# Fitting a nanobody to a DNA methylase

How does a binder grip a surface that mixes acidic side chains, greasy patches and exposed backbone? Charges need partners or water, nonpolar groups need close packing, and backbone needs well-aligned hydrogen bonds. Our nanobody faces all three on a DNA methylase from the FCB group of bacteria.

Target sequence: MEIKKGYLSYNKTLKEKSRKLRNNSTLGEVLLWKQLRAGQMKGYKLNRQKPLGNYIVDFYCKKLNLVIEIDGKSHLLEPELDVIREQYLESLGLSVIRVTEMEVRKNMIHVLYVIESFIEQFEDSQESPVSR

Starting nanobody: QLQLVESGGGLVQAGGSMRLSCAASGTIIKYFMGWHRQAPGKQRELVARIWKGSIYYDDSVKGRFTISRDNTKNTVYLQMNSLKVEDTAVYYCAANEGEKRGASVYYEVYWGQGTQVTVSS

Folding the sequences together gives this model.
Amino acid sequence: MEIKKGYLSYNKTLKEKSRKLRNNSTLGEVLLWKQLRAGQMKGYKLNRQKPLGNYIVDFYCKKLNLVIEIDGKSHLLEPELDVIREQYLESLGLSVIRVTEMEVRKNMIHVLYVIESFIEQFEDSQESPVSR
Amino acid sequence: QLQLVESGGGLVQAGGSMRLSCAASGTIIKYFMGWHRQAPGKQRELVARIWKGSIYYDDSVKGRFTISRDNTKNTVYLQMNSLKVEDTAVYYCAANEGEKRGASVYYEVYWGQGTQVTVSS
């Protein structure tokens, strides 16, 4: 079993792939990033093209335990890999919001409403009632 | 499929009041319910939203607008007081729910067709 040596090499390659993906973003990724960058969503800072284990996610916020993904065509071609990816992200305690390229390009209001709704639900769940 | 129908819009003088209603075709208790508006030449913006005990207002309407809901009538309201010309817009009702399956959260957003509010000086 040669997993250890391949794993280290894969991790270095993954960082380089993440840098290349940021340089070759789709229109939807560019448009959504303009709305998310610099803490524009209630002060939460997101990373784009974030490596998580053996995967790269489109947008990530650690404080929210949130991944945002713009749906790609790979979902339709490799359904078993989608299940494995989903199980991995779930094992990390993450929530994933998925939106389509079309929604981002043509209905950004819907996309932002969804993200804002998630943030409010998250913040509500973090507040503890203070009995006096 | 949840259907939303807005009513109550129209023409009102500046300083006046108006109440918008959003009637839903089914129970609304589980939804994030909200009002958005779109003025001519501008992007649609969130005005107010209500979820369980949590209410949000855009800064431009705080103290003047009140969102409320009646779960028995499946209706959401927007009471608009001290109206200004800049409040002129089409107002849309929205309902949003998330369903988590594994790590993924699937959101469906339902929109009404909108009601025009025109504030004259």

Structures and binding changes alike are computer predictions for each variant, not measurements. Numbering is sequential along each chain, without an antibody scheme. Every substitution is made in the working design, the best nanobody so far.

## 1. S54Y

Problem: Binder S54, in CDR2, only grazes target E120. What happens with a bulky tyrosine?

Solution: Computed binding goes down. No reliable pose emerges, so contacts cannot explain the loss.

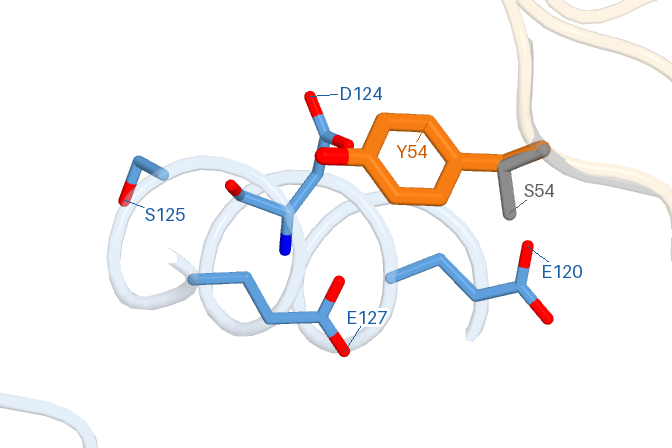
S54Y laid onto the earlier pose, with the old side chain gray, the new one orange, and target E120, D124, S125 and E127 blue. In every panel, a dashed line is a polar contact in that particular model; some don't hold up in repeat predictions, and the text doesn't count them.

## 2. S104T

Problem: In CDR3, binder S104 hydrogen-bonds to target E86 and R98. What does threonine's extra methyl do?

Solution: Predicted affinity is about the same, and serine stays. Threonine still bonds to target E86, suggesting that either hydroxyl serves.

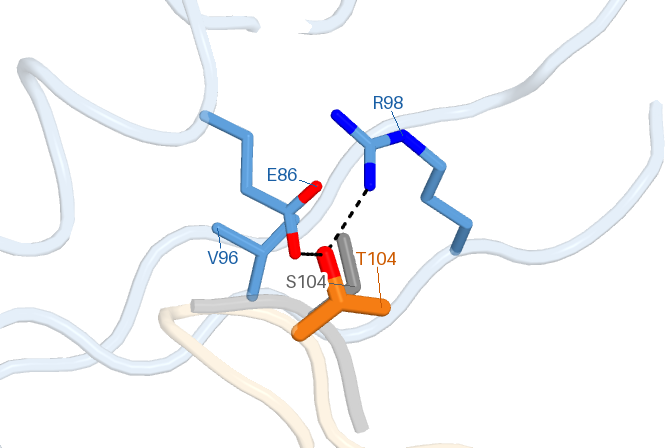
S104T beside target E86, V96 and R98.

## 3. V105L

Problem: Binder V105, in CDR3, pairs backbone to backbone with target V96. How does leucine compare?

Solution: It comes out behind in the prediction, with an uncertain pose. Valine's beta branching may better support the extended backbone this pairing needs.

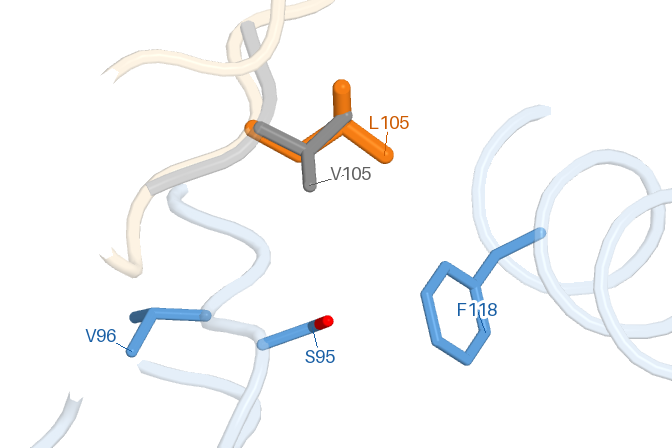
V105L with target S95, V96 and F118.

## 4. V109F

Problem: Binder V109, late in CDR3, rests against target H110 and Y113. What does an aromatic ring change?

Solution: Computed binding goes up sharply, and V109F enters the working design. The ring keeps both contacts and reaches target V114, probably covering the helix more fully. Elsewhere, binder L46 meets target Y113 and binder W51 and K52 meet target D124, while binder N96 loses its hydrogen bond to target S117.

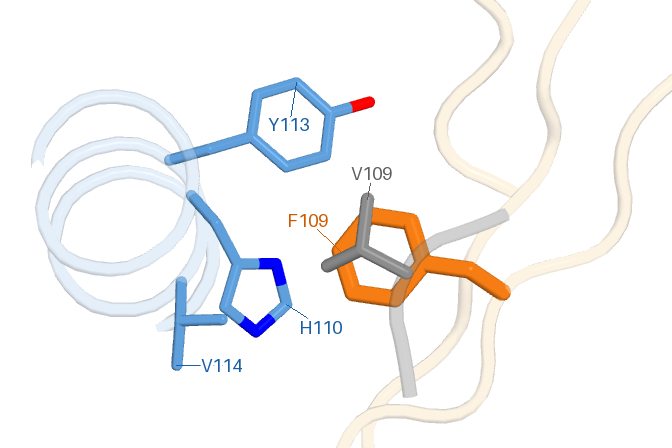
V109F against target H110, Y113 and V114.

## 5. Y107S

Problem: Binder Y107, in CDR3, lies against target V114, S117 and F118, hydrogen-bonding to Q121 and the F118 backbone. What if it becomes serine?

Solution: Predicted affinity is far lower, and the binder cannot be placed reliably. Serine's hydroxyl probably cannot compensate for the ring's reach and nonpolar surface.

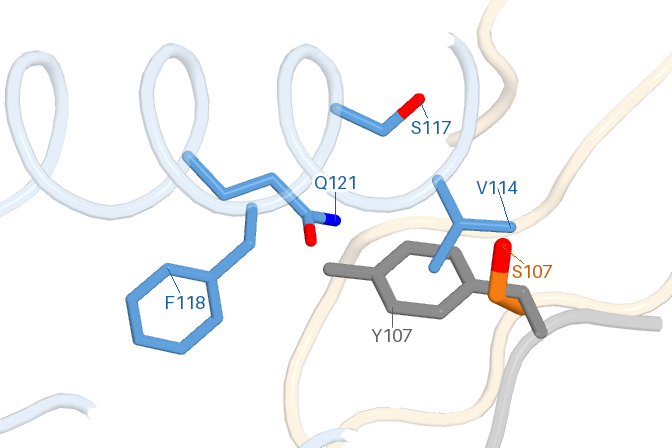
Y107S laid onto the earlier pose, near target V114, S117, F118 and Q121.

## 6. G102A

Problem: Binder G102, in CDR3, brushes target E86 and E90. Does adding a methyl matter?

Solution: The variant comes out far behind in the prediction, without a dependable pose. Glycine's sparse contacts do not explain why.

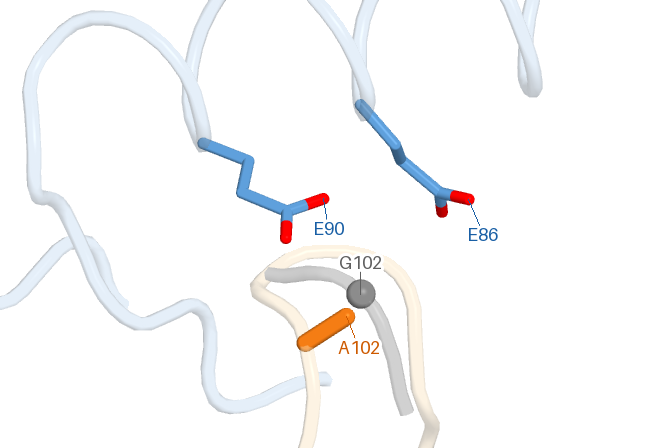
G102A near target E86 and E90.

## 7. A103Q

Problem: Binder A103, in CDR3, nestles against target L89 and E90 while its backbone bonds to target E86 and V96. How does glutamine fare?

Solution: Computed binding goes down steeply, leaving the pose unresolved. A long polar side chain may not fit where the backbones approach so closely.

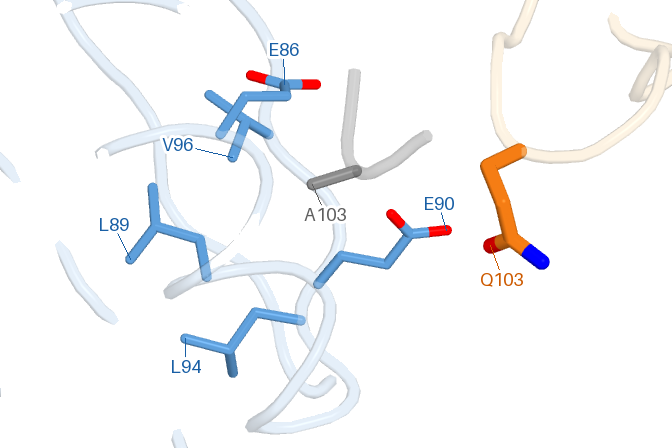
A103Q laid onto the earlier pose, among target E86, L89, E90 and V96.

## 8. R49K

Problem: In CDR2, binder R49 touches target Y113, hydrogen-bonds to S117 and forms a salt bridge with E120. Is lysine equivalent?

Solution: Predicted affinity holds roughly level, and arginine stays. Lysine retains only the target Y113 contact, so those polar links may contribute little here.

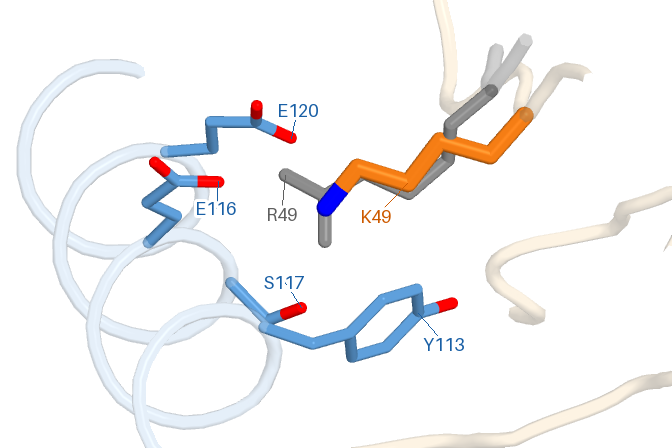
R49K facing target Y113, E116, S117 and E120.

## 9. K100F

Problem: Binder K100, in CDR3, leans on target S95 and hydrogen-bonds to it. What follows from switching to phenylalanine?

Solution: Predicted affinity is much lower, with no trustworthy pose. The ring cannot replace lysine's polar tip, and its rigid bulk may also interfere.

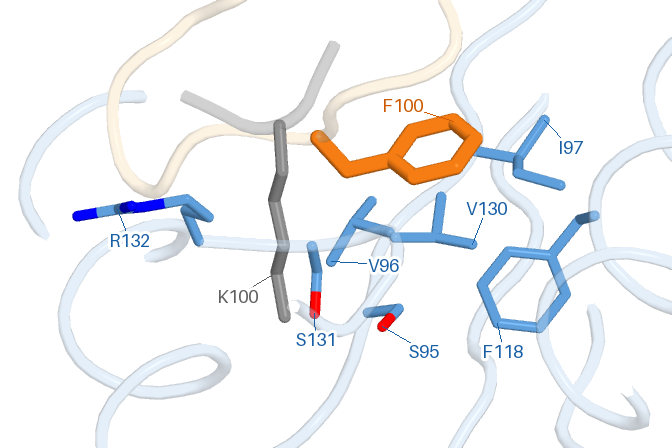
K100F near target S95, V96, I97 and F118.

## 10. G98L+S104T

Problem: In CDR3, binder G98 scarcely reaches target Q121, while binder S104 bonds to target E86 and R98. What if both grow?

Solution: The pair comes out ahead in the prediction, and both join the working design. Leucine settles against target S117 and F118, threonine preserves serine's bonds, and binder R49 gains a salt bridge to target E116. Since S104T alone was neutral, leucine's packing is a plausible cause, though G98L is not tested separately.

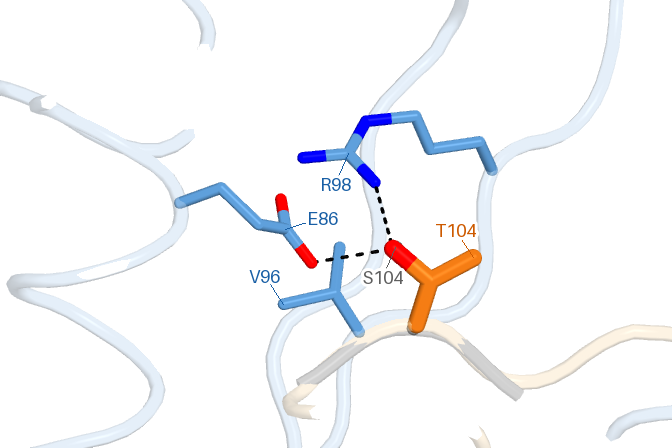
The S104T half of the pair, with target E86, V96 and R98.

## 11. F32H

Problem: Binder F32, in CDR1, sits against target S117, E120 and Q121. How does histidine behave there?

Solution: Computed binding goes up, so F32H is carried forward. Histidine still contacts target S117 and Q121, adds hydrogen bonds to E120 and Q121, and bonds through its backbone to target Y113. A polar ring seems better matched to these polar neighbors.

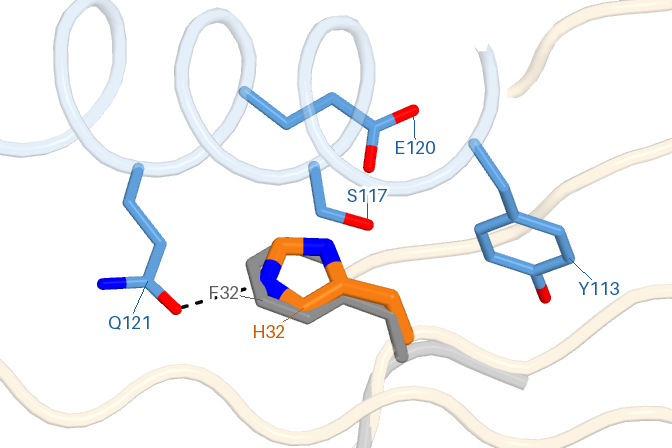
F32H beside target Y113, S117, E120 and Q121.

## 12. W51E

Problem: Binder W51, in CDR2, covers target E120 and Q121. What does glutamate do instead?

Solution: Predicted affinity is far lower. The packing disappears, a negative charge sits near target D124, and binder H32 loses several contacts. Repulsion and lost surface probably both contribute.

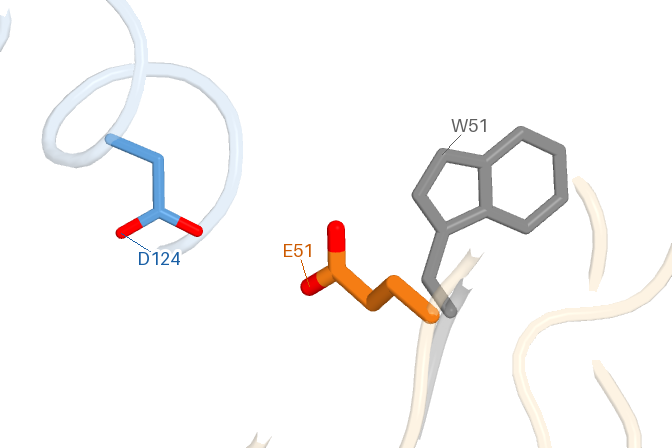
W51E near target D124, with the old binder laid onto the new pose.

## 13. H32S

Problem: Binder H32 touches target S117 and hydrogen-bonds to Y113, E120 and Q121. How does a smaller polar residue compare?

Solution: Serine comes out far behind in the prediction. It merely skims target Y113 and S117, suggesting that polarity helps only with sufficient reach.

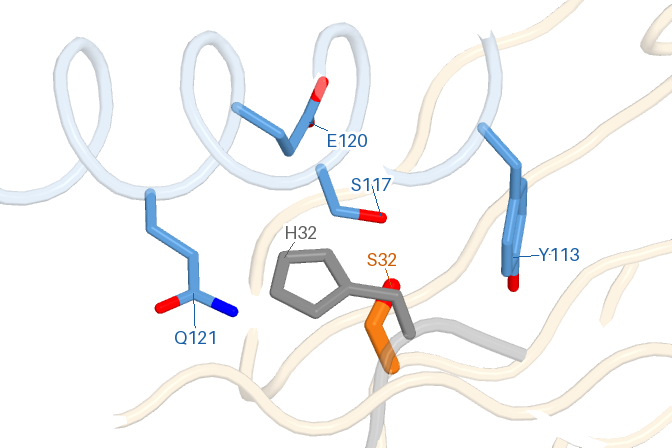
H32S with target Y113, S117, E120 and Q121.

## 14. G102S

Problem: Binder G102 now makes only glancing contact with target E90. What does serine bring?

Solution: Computed binding is essentially unchanged, and glycine stays. Serine contacts target E86 and hydrogen-bonds to E90. That bond might offset a cost of adding a side chain, which alanine could not do.

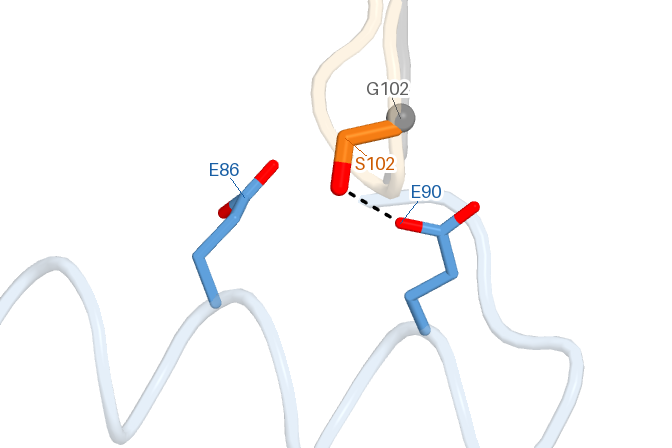
G102S beside target E86 and E90.

## 15. R49N+A103N

Problem: Binder R49 touches target Y113 and forms salt bridges with E116 and E120. Binder A103 contacts target L89, E90 and V96. What if both become asparagine?

Solution: Computed binding goes down heavily. Binder N49 bonds to target Y113 but lacks the salt bridges. Binder N103 keeps its backbone pairing but leaves target L89, and binder T104 loses its bonds to target E86. Either substitution could be responsible.

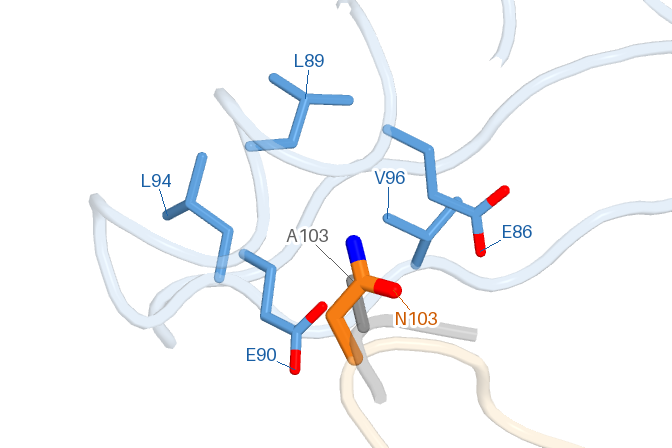
The A103N half of the pair, among target E86, L89, E90 and V96.

## 16. N96R+T104V

Problem: In CDR3, binder N96 touches target Y113 and hydrogen-bonds to S117, while binder T104 bonds to target E86. How do arginine and valine fare?

Solution: Together they come out far behind in the prediction. Arginine still touches target Y113 and valine touches target E86, but their hydrogen bonds are gone, as are some from binder H32 and G34. These losses probably matter, though the substitutions' effects cannot be separated.

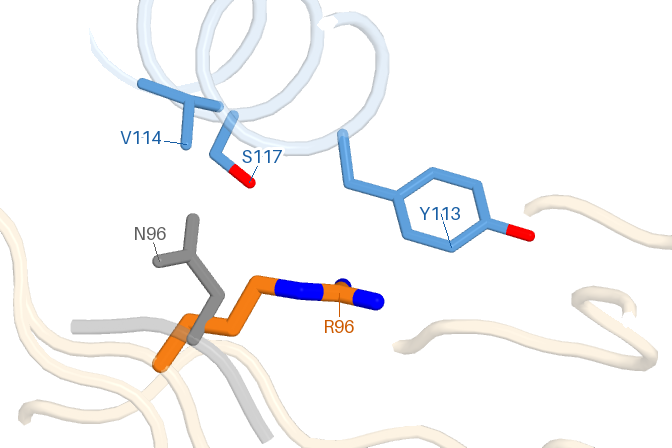
The N96R half of the pair, near target Y113, V114 and S117.

## What this target wants

The best design overall carries F32H+G98L+S104T+V109F. It has a confidently modelled interface and far higher predicted affinity than the start.

Final nanobody: QLQLVESGGGLVQAGGSMRLSCAASGTIIKYHMGWHRQAPGKQRELVARIWKGSIYYDDSVKGRFTISRDNTKNTVYLQMNSLKVEDTAVYYCAANELEKRGATVYYEFYWGQGTQVTVSS

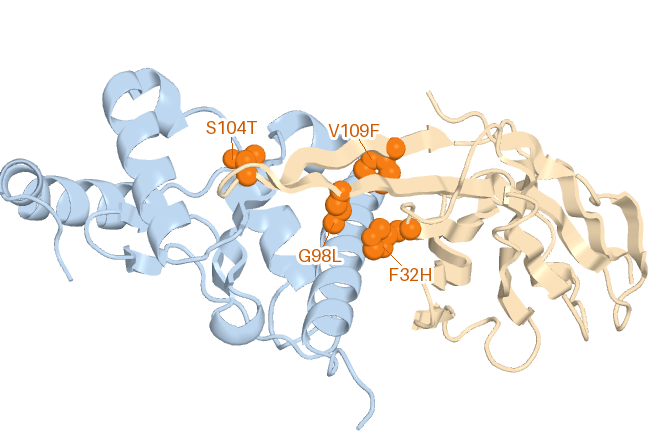
The final complex, with the target pale blue, the binder pale orange and the substituted side chains as orange spheres.

Along the target helix spanning H110 to Q121, the predictions favor substantial side chains: phenylalanine at binder position 109, tyrosine at 107, tryptophan at 51 and probably leucine at 98. Binder position 32 does best with histidine, which combines reach with hydrogen bonding. Near the helix's glutamates, binder position 49 accepts arginine or lysine.

At the target strand around V96, the predictions favor backbone pairing through compact binder A103 and beta-branched V105. Nearby, they prefer lysine at binder position 100 and glycine or serine at 102. A hydroxyl at binder position 104, facing target E86, and asparagine at 96, facing target S117, also look worth keeping.

The predictions argue against removing the binder's contacting rings, placing negative charge near target D124, putting tyrosine at binder position 54, or crowding the stretch of CDR3 that pairs with the target's backbone.